# A nanobody against the helix and adjoining strand of a bacterial VOC domain protein

A leucine near the end of a helix stood out in this site on a bacterial VOC domain-containing protein. Glycine and alanine neighbors left it exposed, and three side chains of the starting design, a 112-residue nanobody, gathered around it. All structures here, and all judgments of whether a change helped, hurt or preserved binding, came from computation rather than measurement.

Target sequence: MTNRLSPVPEGFHTVTPYLMVPDADRMVGFMEQTFAAEETFRARGSAGGTHVEVRVGDSMVMIGGLPGRDPQPAAIFLYMGGVDDIYGRALAAGATPIEEPEDRHSDGDRRAGFADPFGNSWFVAQRIEDISREELQERYDGRA

Starting nanobody: EVQLVESGGGLVQAGGSLRLSCVASGITFSIETMAWYRQPPGNERDWVATIYRSKIFIADSVKGRFTVSRDNAKNTLYLQMNSLEPEDTATYYCWDKDNRIWGQGTLVTVSS

A model of the two together, with the target as the first chain:
């Protein structure tokens, strides 16, 4: 039996978000306070940039920090429990509101949204009602 | 010097109430966002409540028992804690987001 090297590193998924910010330490701090994220790796680049890897739940997020970087805001959607707690933590950590926590009957989710200090949009939801894709379309059609 | 000073902690029996205060000195505290955190013995600091402008957000673990308010004229943030349980035993800290400073903490001990 031969062991093959996985193309996906341990702790990562095929799709891995990559946030580009001017200040990696501040980005990590926001994620630690908001999501109980955990920094797992860090390296410095020759041009003064910083690479950081941060675990959120079961997923890895990469952060590229470089002073003076033009904004390249991301939009990240997270399924996690504790949506109301995350929202309150996010505001304390310097986020500004996009959507206050609310049950969204049309989706079967409780959801909140906020912008971090770098302009990334974060949406956090937890599934509270399991609905079929067919029923989902019927509910969307009925919102008008 | 610039600092936040918490007060009002102490020993209280389960079911009791305490009101914590956090007073800014050397600065005008943030009018946007302030928060309360707590650190139980041997555990990490954990979020309790946020006040964002005029809106309040309370951790699920204490919702219905705790509330937060502030008096901007007095540079004072309050945490009202009712129906205290032994699990609420912790050092309580205030956090000023805009000035990025913590208070020194005030110990709350809830006995059975």
């Amino acid at each position: 039996m031969t062991n093959r090297l996985s193309p996906v590193p341990e702790g990562f998924h095929t799709v891995t978000p990559y946030l580009m910010v001017p200040d990696a330490d501040r980005m990590v701090g926001f994620m630690e306070q908001t999501f109980a994220a955990e920094e797992t790796f860090r390296a410095r680049g020759s041009a003064g940039g910083t690479h950081v890897e941060v675990r959120v739940g079961d997923s890895m997020v990469m952060i590229g920090g470089l002073p003076g970087r033009d904004p390249q805001p991301a939009a990240i959607f997270l399924y996690m429990g504790g949506v109301d707690d995350i929202y309150g933590r996010a505001l304390a950590a310097g986020a500004t509101p996009i959507e206050e926590p609310e049950d969204r009957h049309s989706d079967g989710d409780r959801r909140a949204g906020f912008a971090d200090p770098f302009g990334n949009s974060w949406f956090v939801a937890q599934r509270i009602e399991d609905i079929s894709r067919e029923e989902l379309q019927e509910r969307y059609d009925g919102r008008a | 010097e610039v600092q936040l000073v918490e007060s009002g902690g102490g020993l209280v029996q389960a079911g009791g109430s305490l009101r914590l205060s956090c007073v800014a000195s050397g600065i005008t505290f943030s009018i946007e966002t302030m928060a309360w955190y707590r650190q139980p013995p041997g555990n990490e600091r954990d979020w309790v409540a946020t006040i964002y402008r005029s809106k309040i957000f309370i951790a699920d673990s204490v919702k219905g028992r705790f509330t937060v308010s502030r008096d901007n004229a007095k540079n004072t943030l309050y945490l009202q804690m009712n129906s205290l349980e032994p699990e609420d035993t912790a050092t309580y800290y205030c956090w000023d987001k805009d000035n990025r400073i913590w208070g020194q903490g005030t110990l709350v001990t809830v006995s059975s």

Residues are numbered sequentially along each chain, not by an antibody scheme. The leucine was target L91, met by T50, Y52 and F57 of the binder's CDR2. Binder W47, in the framework, lay across target D85, G88 and R89, while CDR3 reached the end of the helix at target A92 and G94. The starting nanobody was the first working design.

## The aromatic residues around target L91

Trial 1 made Y52I+W95H, and the structural model predicted much weaker binding. Binder Y52 had rested against target L91 and P97, and binder W95 had hydrogen-bonded to the backbone of target A92. The variant could not be docked with confidence, so its contacts were unknown. Both replacements were smaller and may have covered the helix less well, but their effects could not be separated.

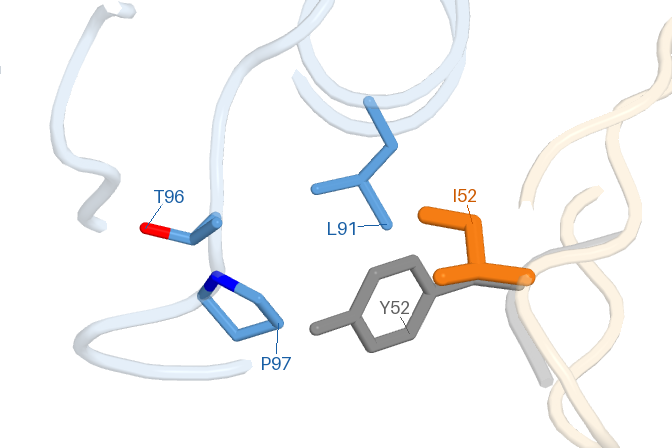
Y52I on the earlier pose near target L91, T96 and P97, with the old side chain gray, the new one orange and target residues blue. These views use one predicted model apiece and draw its polar contacts as dashes; the text follows the consensus of the predictions, so the two can differ.

Trial 2 made K97R, which was likely far worse at binding than the working design. Binder K97, in CDR3, had lain against target G94 in the loop after the helix. Arginine kept the charge and added a broader tip, yet no reliable pose emerged. The contacts did not explain so large a loss.

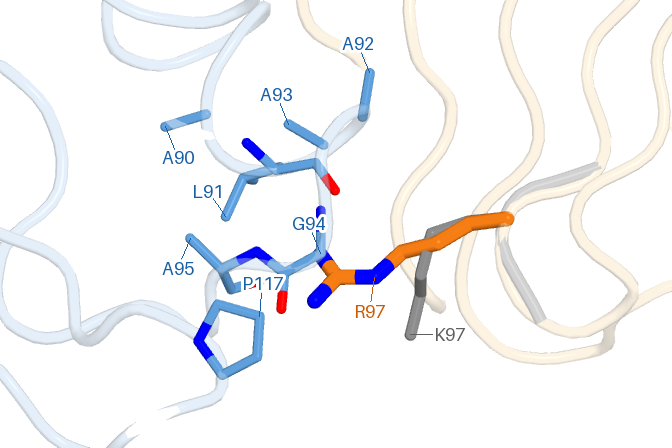
K97R on the earlier pose, beside target L91, A92, G94 and A95.

The Y52W+F57L variant of trial 3 was predicted to be a much weaker binder. Binder Y52 and F57 had flanked target L91, one also touching target P97 and the other target Y87. One ring grew, the other gave way to a branched chain, and the model found no convincing placement. Either change could have spoiled the fit around the leucine.

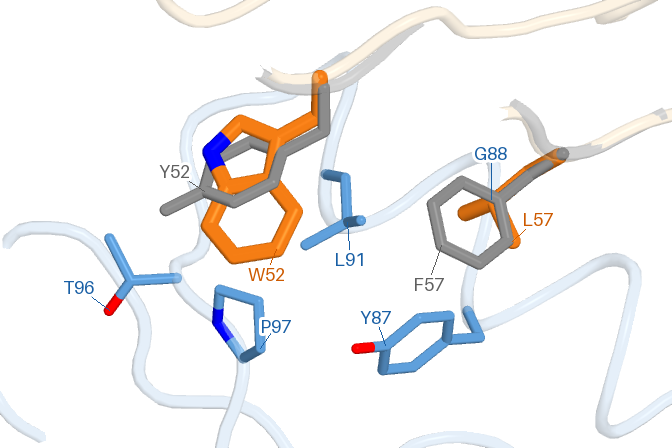
F57L and Y52W on the earlier pose, with target Y87, G88, L91 and P97.

In trial 4, Y52S+R100E was computed to bind far worse than the working design. Serine removed the ring that had covered target L91 and P97. Binder R100 had sat near the like-charged target R26, so glutamate might in principle have offered attraction there, but no dependable pose formed in which to check. Neither change could be blamed alone.

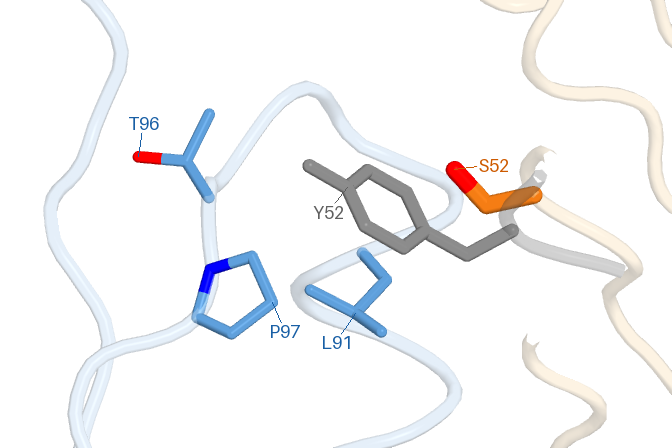
Y52S on the earlier pose, facing target L91, T96 and P97.

For F57Y in trial 5, the model expected binding to rise. Binder Y57 kept the phenylalanine's contacts with target Y87 and L91, and it also touched and hydrogen-bonded to target E100. Binder K55 stopped packing against that glutamate but kept its salt bridge. The gain probably came from adding a hydroxyl within reach of a carboxylate while leaving the ring in place. F57Y was carried into the working design.

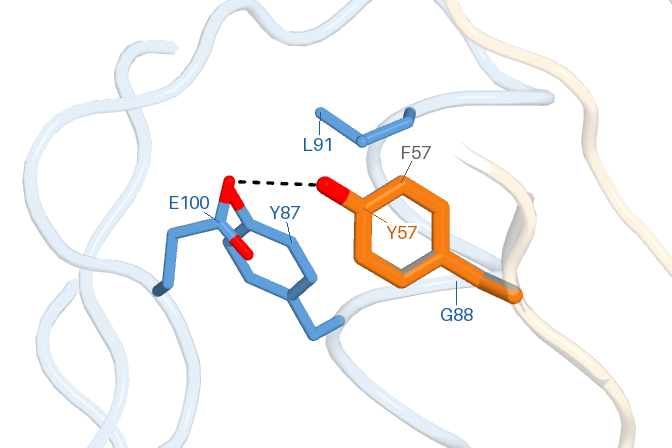
F57Y among target Y87, G88, L91 and E100.

## The helix flanks and the rim at target E100

Trial 6 made I58Q+W95Y, and the model predicted a large drop in binding. Binder I58 had only grazed target D85, whereas binder W95 had supplied the hydrogen bond to the backbone of target A92. Tyrosine can donate such a bond, but from a different point than an indole nitrogen. With no trustworthy pose and two changes, that mismatch remained only a possible cause.

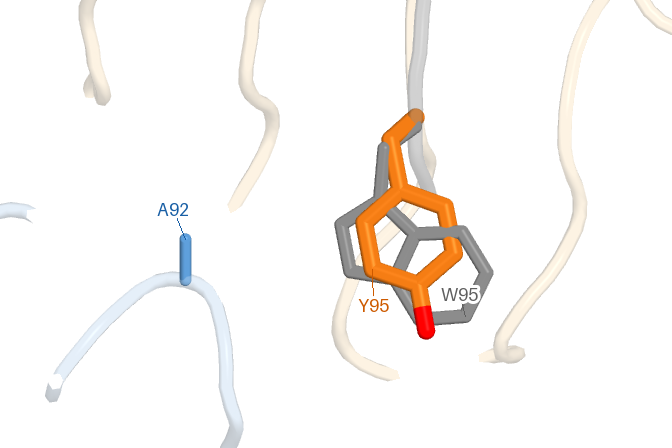
W95Y on the earlier pose, next to target A92.

E32W, in trial 7, was likely far poorer at binding than the working design. Binder E32, in CDR1, had just brushed target T96 on the strand, and the variant had no credible pose. So faint a contact explained little, although a bulky indole may not have fitted at this edge.

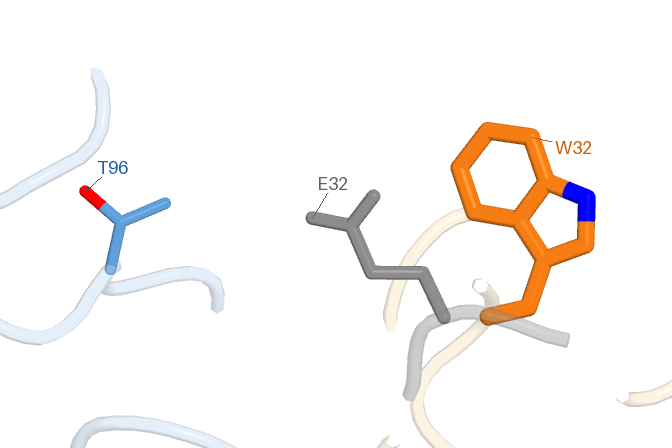
E32W on the earlier pose, near target T96.

The Y57R+R100Q variant of trial 8 was modelled as a much weaker binder. Arginine replaced the ring that had lain on target Y87 and L91 and bonded to target E100, while glutamine removed the binder's positive charge near target R26. Both looked reasonable by charge alone, yet the complex could not be placed reliably. Loss of the ring was a plausible cause, though this trial did not isolate it.

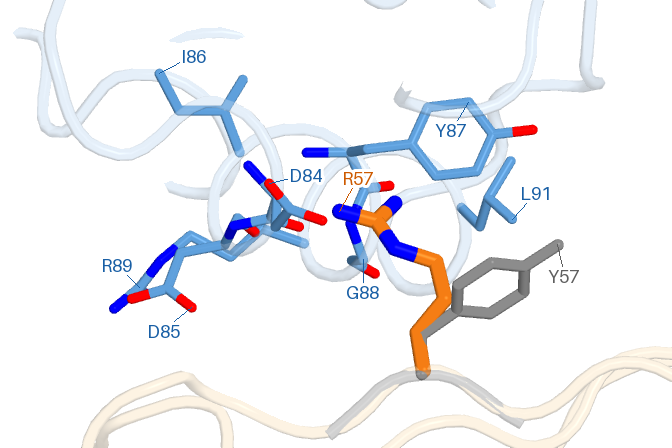
Y57R on the earlier pose, along target D84, Y87, G88 and L91.

In trial 9, K55V+R100K was predicted to bind far worse than the working design. Binder K55 had formed a salt bridge with target E100, which valine could not make, while the other change kept a positive charge near target R26. No confident structure resulted. The lost bridge was the more obvious chemical suspect.

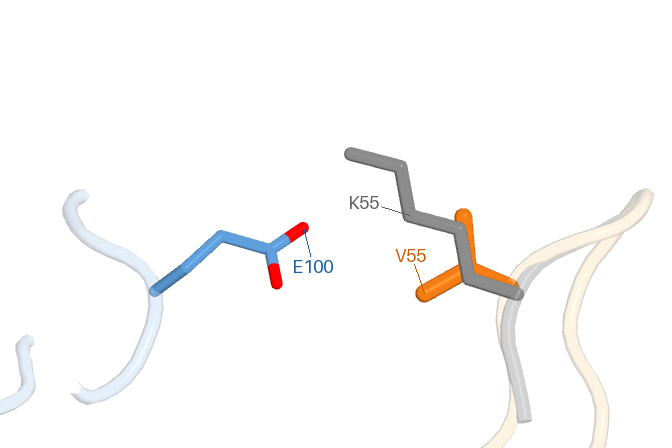
K55V on the earlier pose, opposite target E100.

## CDR3 at the end of the helix

For W95F+K97Y in trial 10, the model expected binding to fall sharply. Binder W95 had bonded to the backbone of target A92, and binder K97 had touched target G94. The pose shifted, neither new ring held a steady target contact, and framework Y37 lost its contact with target A92. Phenylalanine has no side-chain donor, so the missing bond may have helped dislodge the binder.

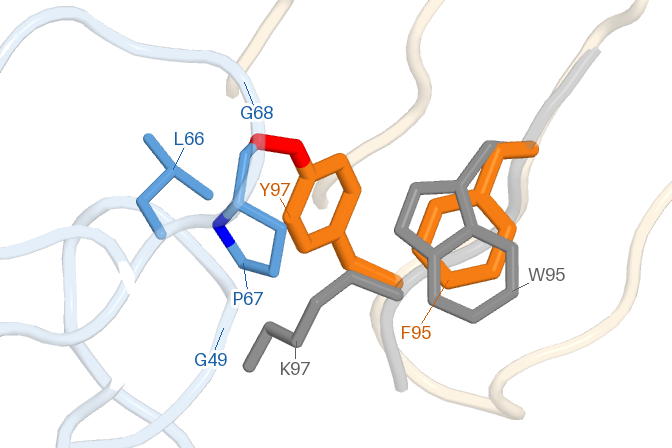
K97Y and W95F, with the old binder laid onto the new pose near target G49, L66, P67 and G68.

Trial 11 made R100K alone, and the structural model predicted stronger binding. The lysine still sat near the like-charged target R26, and binder K55 regained its packing against target E100. A smaller charged group may have been easier to accommodate, but the contacts did not clearly explain the gain. The result also pointed to K55V as the damaging change in trial 9. R100K joined the working design.

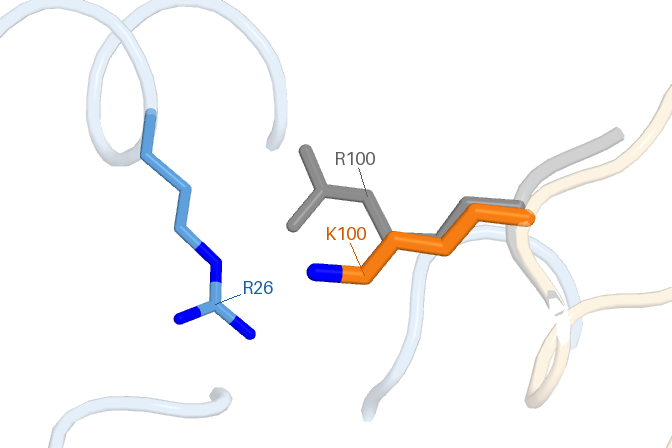
R100K beside target R26.

Trial 12 returned to K97R, whose predicted binding was about equal to that of the working design. Where the lysine had only touched target G94, the arginine lay against target A92 and G94 and hydrogen-bonded to the backbone of target L91 and A95. A guanidinium suits the free carbonyls at a helix end, but the extra bonds brought no clear gain, and the change was not kept. The contrast with trial 2, before F57Y and R100K, suggested that its effect depended on the rest of the binder.

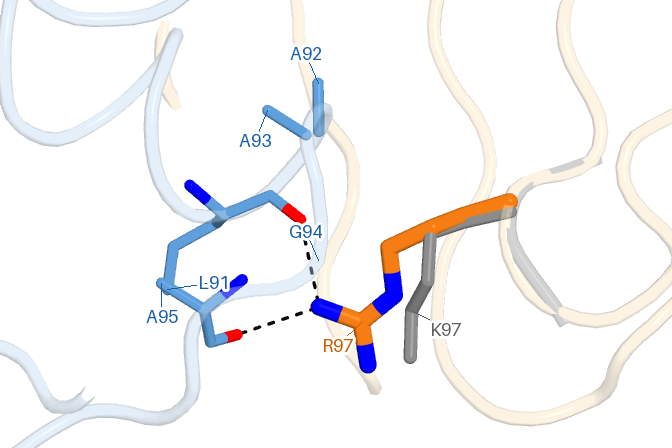
K97R at the helix end, with target L91, A92, G94 and A95.

The I56T+K97R variant of trial 13 was modelled as about the same as the working design in binding. Binder R97 made the same backbone bonds, and binder position 56 had no steady target contact as either isoleucine or threonine. Binder K55 lost its packing on target E100. Threonine seemed to be tolerated without adding anything, and neither change was retained.

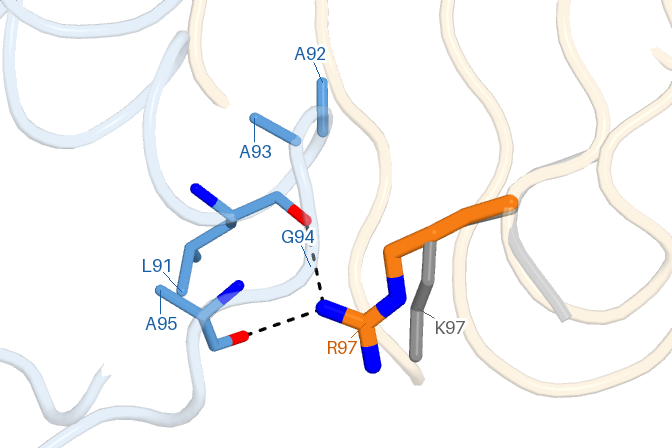
K97R in the I56T+K97R variant, against target L91 through A95.

## CDR1 and the margins of the site

In trial 14, F29I was predicted to bind far worse than the working design. Binder F29 had no lasting contact with the target, yet its replacement left no reliable pose. Interface contacts could not account for this. A phenylalanine here often packs into the nanobody itself, so it may have been supporting the loops.

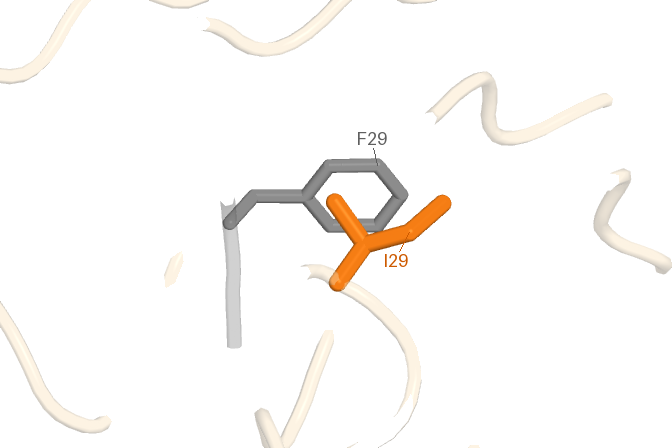
F29I on the earlier pose, with no target residue close enough to be drawn.

For T33V in trial 15, the model expected a steep fall in binding. Threonine and valine both only grazed target L91 and A92, but binder T50 lost a contact with target A92 that it had in the working design. The two side chains are nearly the same shape, so the hydroxyl may have helped position neighboring residues. The small change in contacts did not explain the size of the loss.

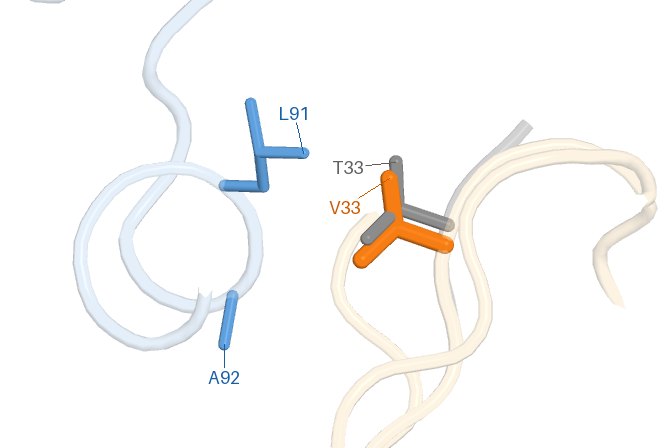
T33V next to target L91 and A92.

Trial 16 made I31D+K97R, and the structural model predicted improved binding. Binder R97 again bonded to the backbone of target L91 and A95 and lay on target A92 and G94, while binder K55 lost its packing on target E100. Binder position 31 had no steady target contact before or after. Since K97R alone had been neutral on this working design, the difference appeared to come from I31D, by itself or together with the arginine, for reasons the contacts did not show. Both changes were carried forward.

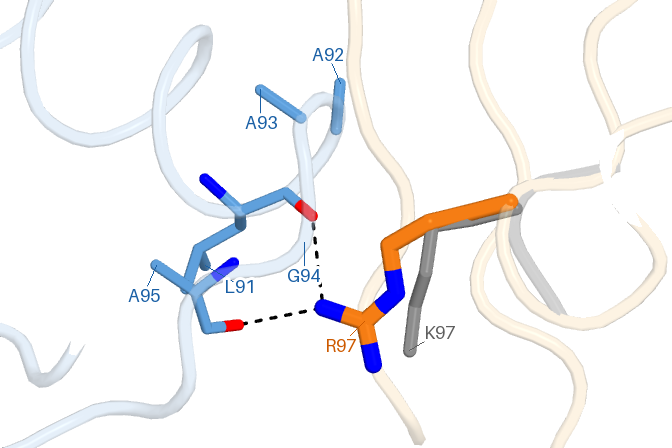
K97R in the I31D+K97R variant, with target L91, A92, G94 and A95.

## CDR2 along the helix face

Y57R alone, in trial 17, was likely far worse at binding than the working design. Binder Y57 had covered target Y87, G88 and L91 and hydrogen-bonded to target E100, and the arginine variant could not be confidently docked. This supported the suspicion from trial 8. A flexible cation apparently could not replace a flat ring on this patch, even with a glutamate nearby.

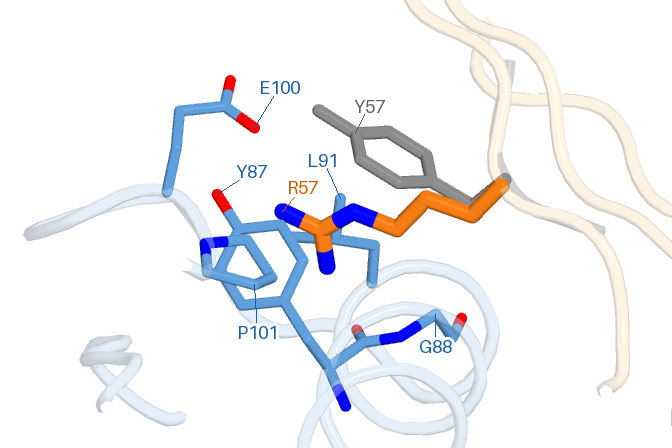
Y57R on the earlier pose, near target Y87, G88, L91 and E100.

The A59H+W95Y variant of trial 18 was predicted to be a weaker binder than the working design. Binder A59 had scarcely reached target D85, whereas histidine packed against it and formed a hydrogen bond. Binder Y95, however, only grazed target A92 and lacked the tryptophan's backbone bond. That loss may have outweighed the new contact, though neither change was tested alone and neither was kept.

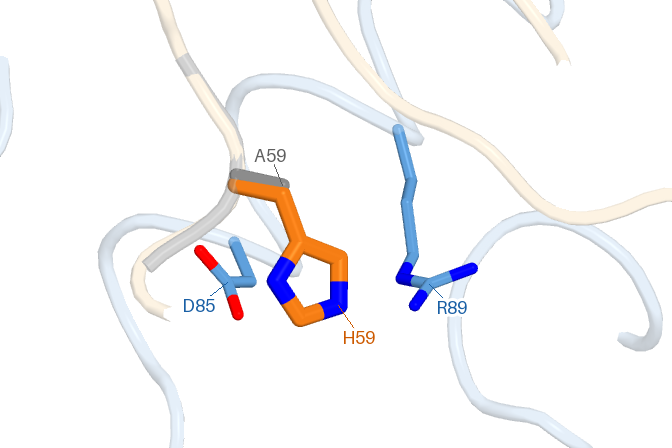
A59H beside target D85 and R89.

## The interface as a whole

The best design came from trial 16 and carried I31D+F57Y+K97R+R100K. It had a confidently modelled interface and was predicted to bind far better than the starting nanobody.

Final nanobody: EVQLVESGGGLVQAGGSLRLSCVASGITFSDETMAWYRQPPGNERDWVATIYRSKIYIADSVKGRFTVSRDNAKNTLYLQMNSLEPEDTATYYCWDRDNKIWGQGTLVTVSS

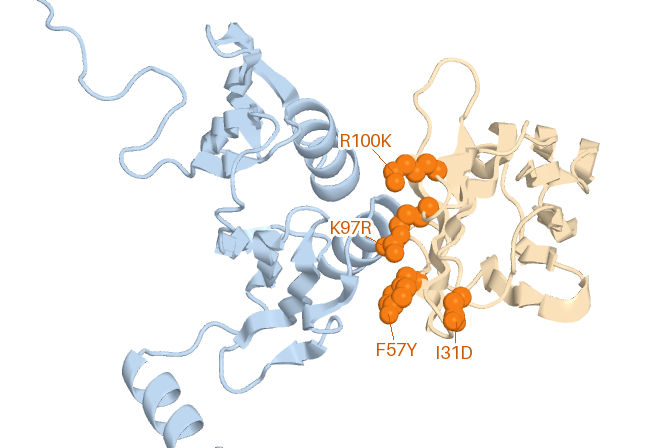
The final complex, with the target pale blue, the binder pale orange and the side chains that differ from the start as orange spheres.

The predictions favored aromatic cover around target L91, with polar groups at its rim. Binder position 57 did best as tyrosine, which lay on the helix and reached target E100, and poorly as arginine. They also favored keeping binder K55 for its salt bridge to E100 and binder Y52 over target L91 and P97, although Y52 was only ever replaced alongside other changes.

At the helix end, the predictions favored donors for the target's backbone. Every variant lacking binder W95 fared worse, though each carried a second change. Arginine at binder 97 added backbone bonds but was part of a predicted gain only alongside aspartate at binder 31. Near target R26, lysine was preferred to arginine at binder 100, and acidic or neutral residues were never tested there alone.

Binder Y37, D46, W47, T50 and D60 held the rest of the helix in the model, including a salt bridge from D46 to target R89, and their tolerance for change went untested. The predictions argued against tryptophan at binder 32, isoleucine at 29 and valine at 33. In CDR1, having little contact with the target did not make a residue safe to replace.